# Redesigning a minibinder against the poly-beta-hydroxybutyrate-responsive repressor

The target was the poly-beta-hydroxybutyrate-responsive repressor from Eubacteriales.

Target sequence: MPEKKNCCCNSKGNKMEKFLEACLLLLLKKQCAHGYGLIEQLEPLGFSPDDMNLSTLYRTLRKMEEKDQVKSSWEAGGGGPKKRVYDITAQGIKDLEEWREIFEFRKKRIEKFLDLYEKQCD

Starting binder sequence: GPADRRAQRALHRSQKRLSKAKSAEEAIALGFQFLEELRKIVGKKSPQYRELAIIFLLMVSNYLD

Structure prediction before any mutation:
Amino acid sequence: MPEKKNCCCNSKGNKMEKFLEACLLLLLKKQCAHGYGLIEQLEPLGFSPDDMNLSTLYRTLRKMEEKDQVKSSWEAGGGGPKKRVYDITAQGIKDLEEWREIFEFRKKRIEKFLDLYEKQCD
Amino acid sequence: GPADRRAQRALHRSQKRLSKAKSAEEAIALGFQFLEELRKIVGKKSPQYRELAIIFLLMVSNYLD
Repeated sequence: MPEKKNCCCNSKGNKMEKFLEACLLLLLKKQCAHGYGLIEQLEPLGFSPDDMNLSTLYRTLRKMEEKDQVKSSWEAGGGGPKKRVYDITAQGIKDLEEWREIFEFRKKRIEKFLDLYEKQCD
Repeated sequence: GPADRRAQRALHRSQKRLSKAKSAEEAIALGFQFLEELRKIVGKKSPQYRELAIIFLLMVSNYLD
């Protein structure tokens, strides 16, 4: 897949969407889910339920499906309208591990920064 | 407690501002603004200060590479 500078990471735009994608991979590795359950689980990670709607969440998940990070299916056996359920793929698990490594490295540097910064503000 | 709720609301407001940032410079400024606001709410020695600071600065880091 050719990488143009104007792809999903163009100009570092939509960086919050990349953070959201990493969080979704984490939550879906734990168990498959539909959008409502994911919104509630995103709150401790900094995403306010008031600012996150199902339309935005499902758009992000469909972009991730296009990248083969997740796969959707329809919930069977329910009495009401079918709901789309998302599961993480093998590619998604690989991508999540890359995010884990990045976040561990960044966390260590952030912790060192905070130690120094807090001494100056004393 | 009341300080905990104020700190969580500050995180959510700061995340919303960050989602609109258009440059690394803007994201960094939001990072420092949040740290100052958070320190006033919970104090720099609070475990909640460090916890929420790490969460938000991880978000900011995506704007830096």

Every structure and binding outcome described here was predicted by computation rather than measured.

## Round 1: L57V and L64A

With L57V and L64A, the binder came out far behind the starting design, the initial reference, in the prediction. Leu57, on binder helix 3, had rested against the target's Ile110 and Leu114, while loop residue Leu64 had no consistent partner. The variant could not be placed reliably on the target. Valine may have been too short for that hydrophobic patch, although the substitutions were not separated.

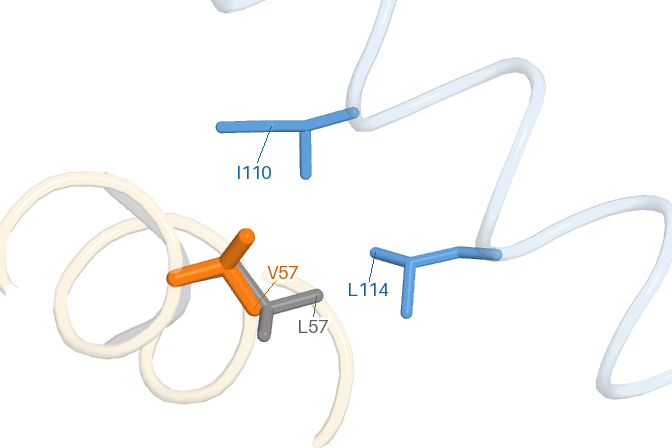
L57V beside target Ile110 and Leu114, with the old side chain in gray, the new one in orange and target residues in blue. These views use one predicted model apiece and draw its polar contacts as dashes; the discussion ignores those that don't recur across predictions.

## Round 2: Y49Q and L58F

Y49Q and L58F, both on helix 3, were predicted to diminish binding sharply. Tyr49 had lain against target Glu118, and Leu58 against Arg106 and Ile110. No trustworthy complex emerged, so the loss of a ring at one site and crowding at the other remained only possible causes.

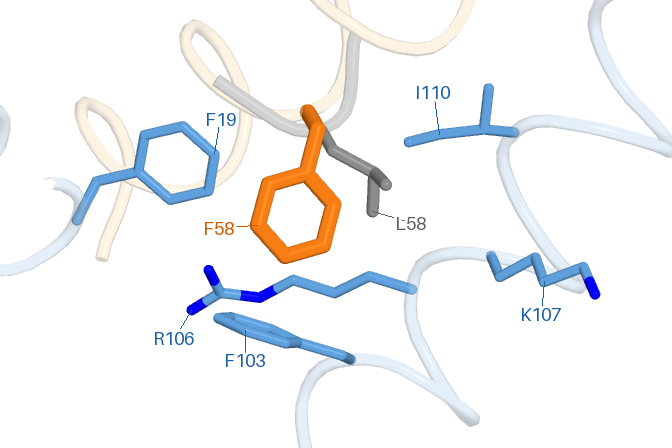
L58F among target Phe19, Phe103, Arg106, Lys107 and Ile110.

## Round 3: M59R and Y63P

The design carrying M59R and Y63P was predicted to bind more weakly. In the reference, Met59 nestled among target Met16, Phe19 and Gly46, and Tyr63 touched Lys15. The variant's placement was uncertain, but a charge in a nonpolar site and a proline in helix 3 were both plausible liabilities.

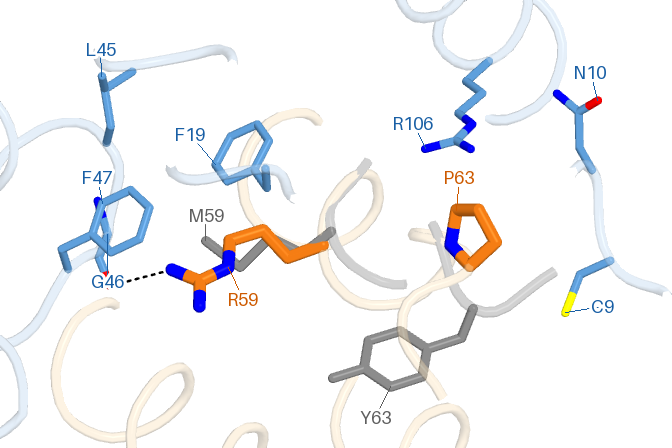
M59R and Y63P, with target residues including Phe19, Leu45, Gly46 and Phe47.

## Round 4: R50E and L58I

Combining R50E with L58I was predicted to be strongly deleterious, and gave no dependable binding mode. Arg50, on helix 3, had leaned on target Glu111 and formed a salt bridge with Asp115, so glutamate probably faced repulsion from both. Beta-branched isoleucine may also have fitted poorly against target Arg106 and Ile110.

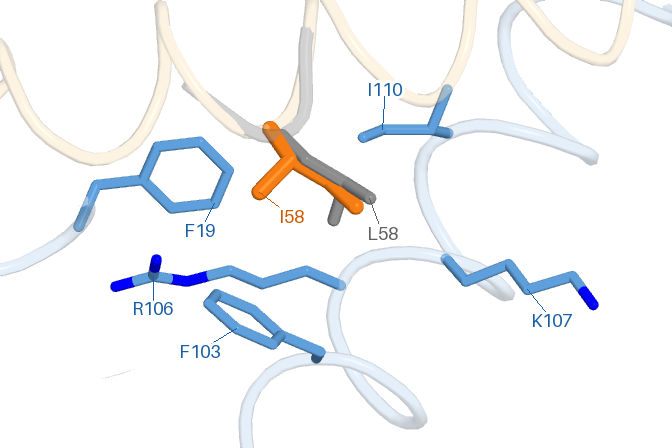
L58I with target Phe19, Phe103, Arg106, Lys107 and Ile110.

## Round 5: L35Q and L64Y

L35Q with L64Y came out behind in the prediction. Leu35, on helix 2, had covered target Leu114 and Tyr117, whereas Leu64 made no lasting contact. The new complex was too uncertain to interpret, though polar glutamine seemed a poor match for that hydrophobic surface.

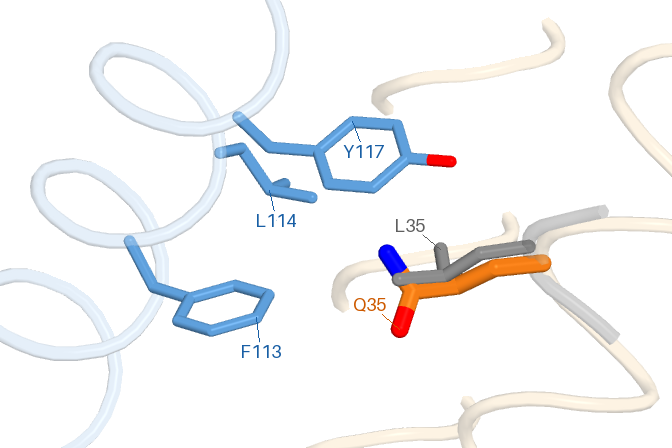
L35Q facing target Phe113, Leu114 and Tyr117.

## Round 6: L18Q and L58Y

After L18Q and L58Y, the binder was predicted to bind far more weakly, and the starting design remained the reference. Leu18, on helix 1, had met target Met16, and Leu58 had met Arg106 and Ile110. Neither replacement could be located with confidence. Phenylalanine, isoleucine and tyrosine at position 58 had now all accompanied large losses, suggesting a site shaped for leucine, although each came with a second substitution.

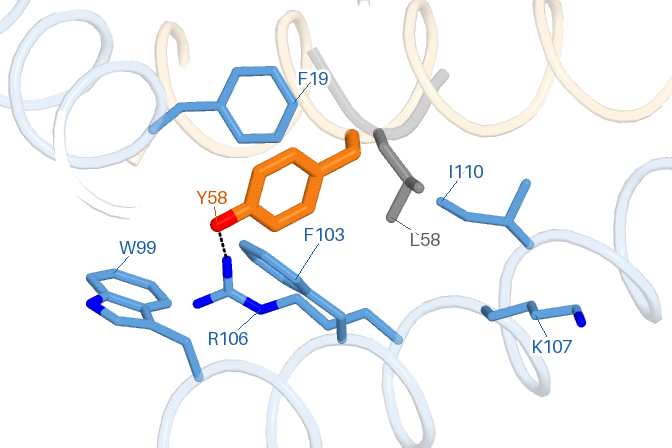
L58Y near target Phe19, Trp99, Phe103, Arg106 and Ile110.

## Round 7: H12F and K44P

H12F and K44P were predicted to boost binding, and this design became the reference. On helix 1, His12 had reached target Gly46 and Ser48, while Phe12 also spread over Glu43, Phe47 and Pro49. In the binder's loop, Lys44 had hydrogen-bonded to the backbone of target Glu118 and paired with Asp122, whereas Pro44 simply rested against Glu118. Broader coverage by the phenyl ring was an attractive explanation, but proline may also have helped by stiffening the loop.

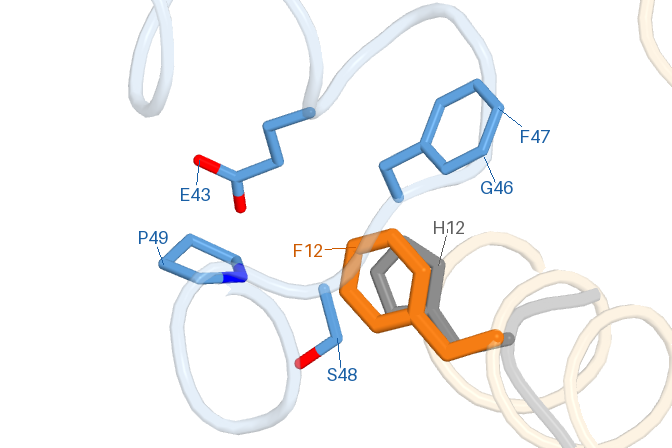
H12F against target Glu43, Gly46, Phe47, Ser48 and Pro49.

## Round 8: K16R and L30I

K16R with L30I fell behind the new reference in the prediction. Arg16, on helix 1, kept lysine's salt bridge to target Asp51, and position 30 on helix 2 had no regular partner either way. Elsewhere, binder Ile54 lost its contact with target Lys107, perhaps reflecting a small shift in how the helices sat.

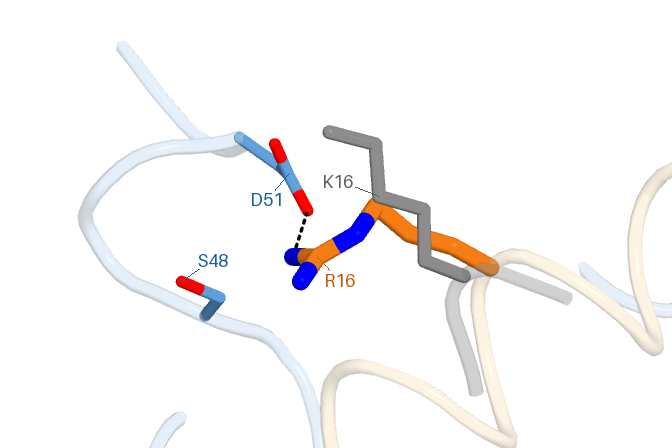
K16R beside target Ser48 and Asp51.

## Round 9: E36P and I54V

E36P and I54V were predicted to be neutral together and were not kept. Pro36, on helix 2, gave up glutamate's hydrogen bond to target Tyr117. On helix 3, Ile54 had pressed against target Lys107 and Glu111, which the shorter valine only grazed. Binder Arg39 gained a contact with target Glu118, so the losses may have been either minor or offset.

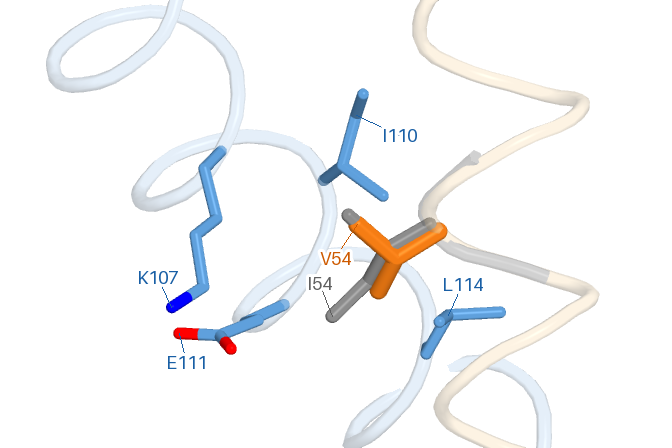
I54V opposite target Lys107, Ile110, Glu111 and Leu114.

## Round 10: F12H and N62P

The reversion F12H, together with N62P, was predicted to diminish binding. His12 gained a hydrogen bond to the backbone of target Glu43 but let go of Phe47 and Pro49. Pro62 stayed against target Lys15 without asparagine's hydrogen bond to Arg106. Binder Ile54 and Ser61 also lost their packing with target Lys107 and Arg106, respectively. Either reduced coverage at position 12 or distortion of helix 3 could have been responsible.

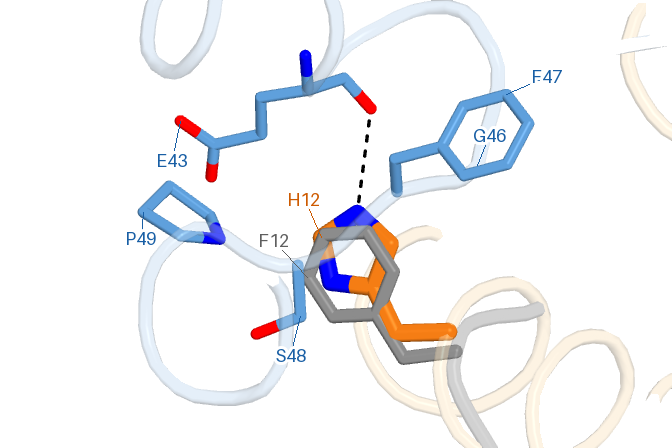
F12H with target Glu43 and the stretch from Gly46 to Pro49.

## Round 11: K16R

On its own, K16R was predicted to be deleterious. The salt bridge to target Asp51 persisted, and binder Asn62 even gained a backbone hydrogen bond to target Lys15. The contacts did not explain the decline.

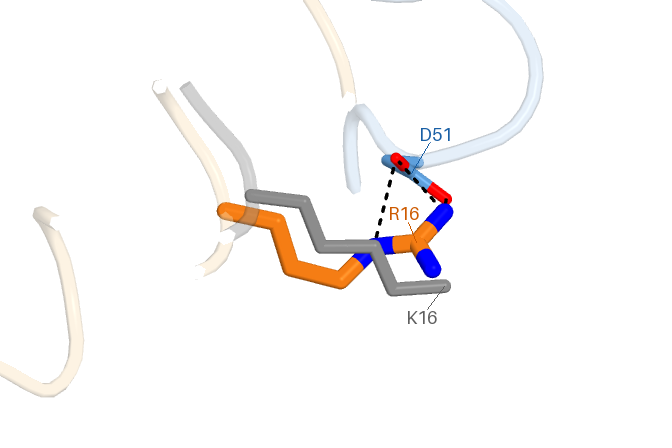
K16R next to target Asp51.

## Round 12: F12Y and L57Q

F12Y and L57Q gave a design predicted to bind more weakly. Tyr12 preserved phenylalanine's contacts and added a hydrogen bond to target Glu43. Gln57 retained target Ile110 but lost Leu114, and binder Ile54 came away from target Lys107. This pointed to the polar residue at position 57, without isolating it.

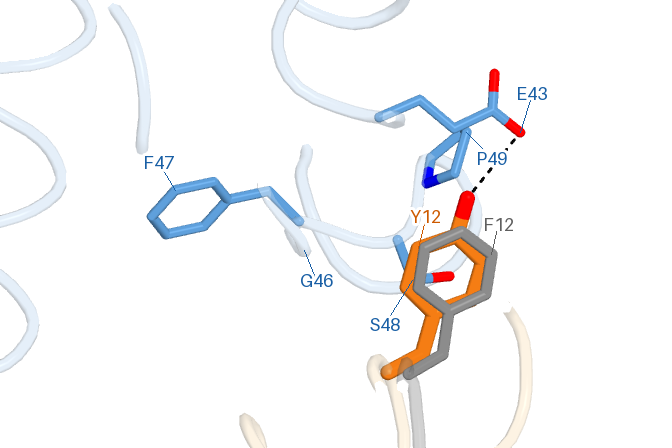
F12Y alongside target Glu43, Gly46, Phe47, Ser48 and Pro49.

## Round 13: F32R

The single substitution F32R came out far behind in the prediction. Phe32, on helix 2, had lain against the rings of target Phe113 and Tyr117. Arginine found no stable partner, and binder Leu57 lost touch with target Leu114. The phenyl ring therefore appeared to anchor a wider hydrophobic cluster that a flexible, charged side chain could not support.

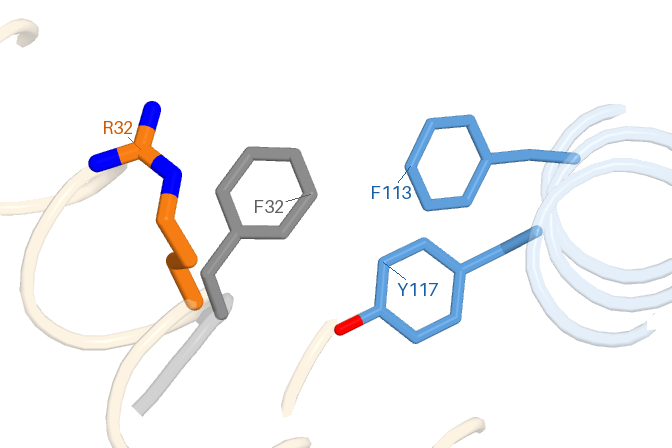
F32R opposite target Phe113 and Tyr117.

## Round 14: L57R and N62S

L57R plus N62S was predicted to diminish binding greatly, leaving no credible docked arrangement. Arginine introduced a charge where leucine had met target Ile110 and Leu114, while serine shortened a side chain that had reached Lys15 and Arg106. Taken with the valine and glutamine variants, this suggested that position 57 needed both length and hydrophobicity.

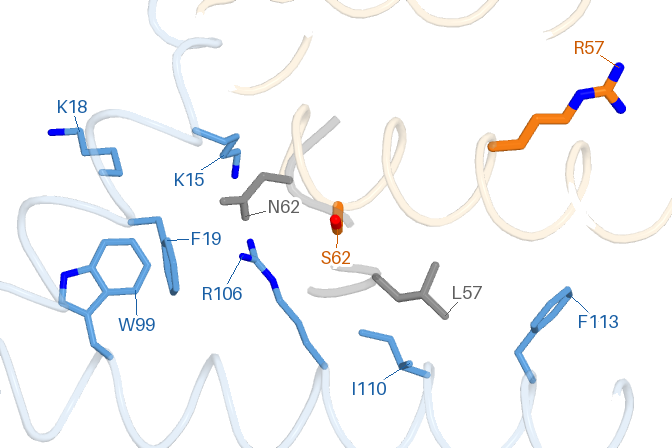
L57R and N62S, with target residues including Lys15, Arg106, Ile110 and Phe113.

## Round 15: R50Q and I54V

R50Q and I54V were predicted to be deleterious as a pair. Gln50 lost the salt bridge to target Asp115 and only brushed Glu111, and Val54 again made glancing contacts. Since I54V had been tolerated in round 9, albeit with a different companion, the missing positive charge was the likelier cause.

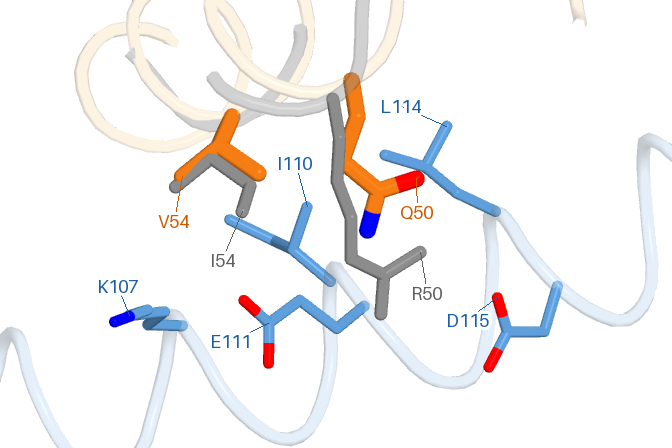
R50Q and I54V along target Lys107, Ile110, Glu111, Leu114 and Asp115.

## Round 16: Q33E

Q33E came out level with the reference in the prediction and was not carried forward. Neither side chain at this helix 2 position engaged the target consistently, which probably explained why the added charge mattered little.

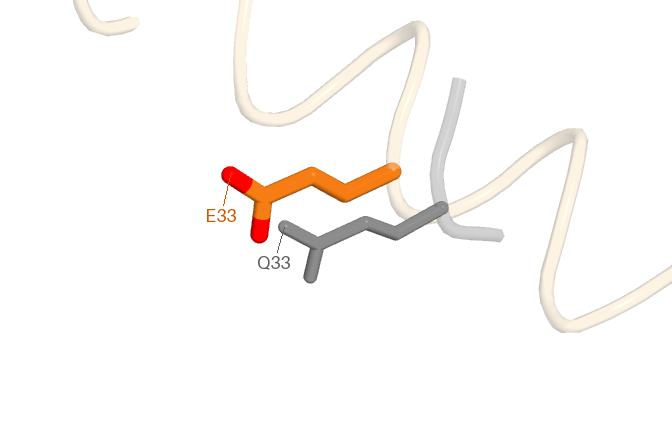
Q33E, with no target residue near enough to be drawn.

## Round 17: Q15A and N62M

With Q15A and N62M, the binder was predicted to bind more tightly, and both entered the reference. On helix 1, Gln15 had touched target Met16, whereas Ala15 only skimmed Gly46. Met62 exchanged asparagine's contacts with target Lys15 and Arg106 for a place among Lys18, Phe19, Trp99 and Phe103. Flexible, nonpolar methionine suited that aromatic pocket and plausibly outweighed the lost hydrogen bond, though helix-favoring alanine may have contributed.

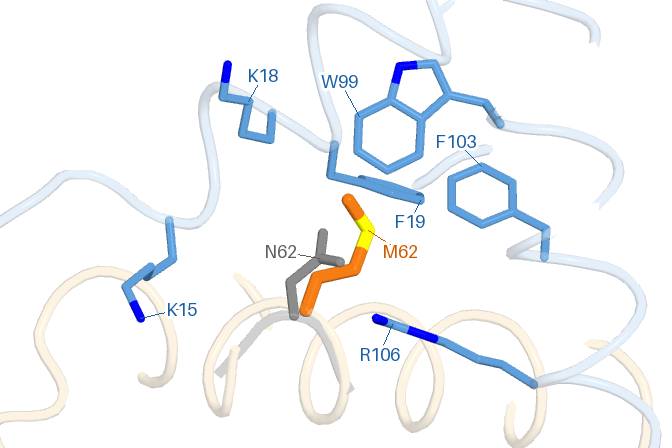
N62M amid target Lys15, Lys18, Phe19, Trp99, Phe103 and Arg106.

## Round 18: K16R

K16R, applied to the updated reference, was predicted to be beneficial and was kept. Lys16 had both lain against target Asp51 and formed a salt bridge with it, and Arg16 retained just the bridge. Elsewhere, binder Ser19 and Tyr63 gained contacts with target Met16. The same substitution had lost ground in round 11, so its effect evidently depended on Q15A, N62M or both, perhaps through altered seating around Met16.

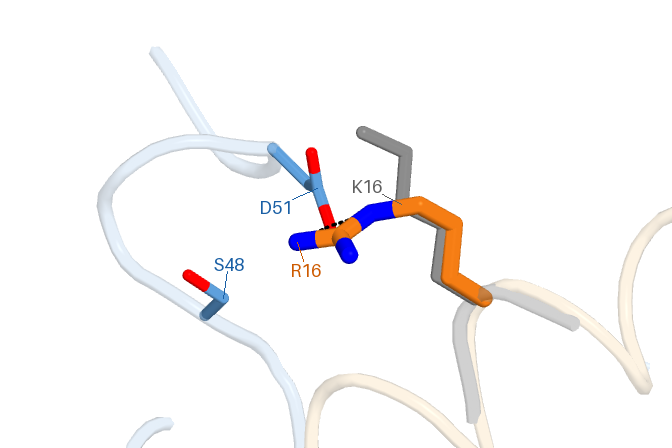
K16R near target Ser48 and Asp51.

## Round 19: S14A and E36R

S14A with E36R was predicted to be neutral, leaving the reference unchanged. Position 14, on helix 1, had no persistent target contact before or after. Arg36 lost glutamate's hydrogen bond to target Tyr117 and made only marginal contact with it. As in round 9, that bond seemed dispensable.

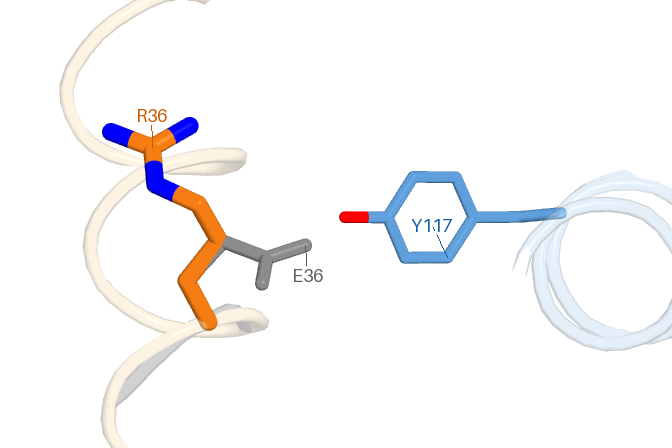
E36R beside target Tyr117.

## The final design

The best design came from round 18. It carried H12F, Q15A, K16R, K44P and N62M, and came out far ahead of the start in the prediction, with a confidently modelled interface.

Final binder sequence: GPADRRAQRALFRSARRLSKAKSAEEAIALGFQFLEELRKIVGPKSPQYRELAIIFLLMVSMYLD

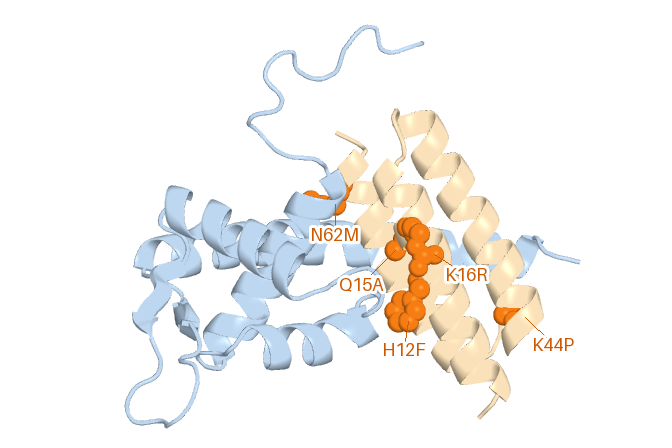
The final complex, with the target in pale blue, the binder in pale orange and side chains that differ from the start as orange spheres.

## What this target wants from a binder

The predictions favored hydrophobic coverage of the target's helical face from Phe103 to Tyr117. The clearest case was binder Phe32 against target Phe113 and Tyr117. Paired substitutions also supported leucines at binder positions 35, 57 and 58, and methionines at 59 and 62 around target Phe19, with Met62 extending to Trp99 and Phe103. Phenylalanine at binder position 12 suited the target's loop from Gly46 to Pro49.

Around this core, the favored designs held positive charges at binder positions 50 and 16, opposite target Asp115 and Asp51. Arginine was preferred to lysine at 16 only once Ala15 and Met62 were present. Binder positions 14, 33 and 36 tolerated the changes tried.

The predictions argued against charged or polar residues in the hydrophobic core, a shorter side chain at 57, aromatic or beta-branched residues at 58, loss of the positive charge at 50, and proline near the end of helix 3. Overall, they tended to favor well-fitted nonpolar contact over an extra hydrogen bond.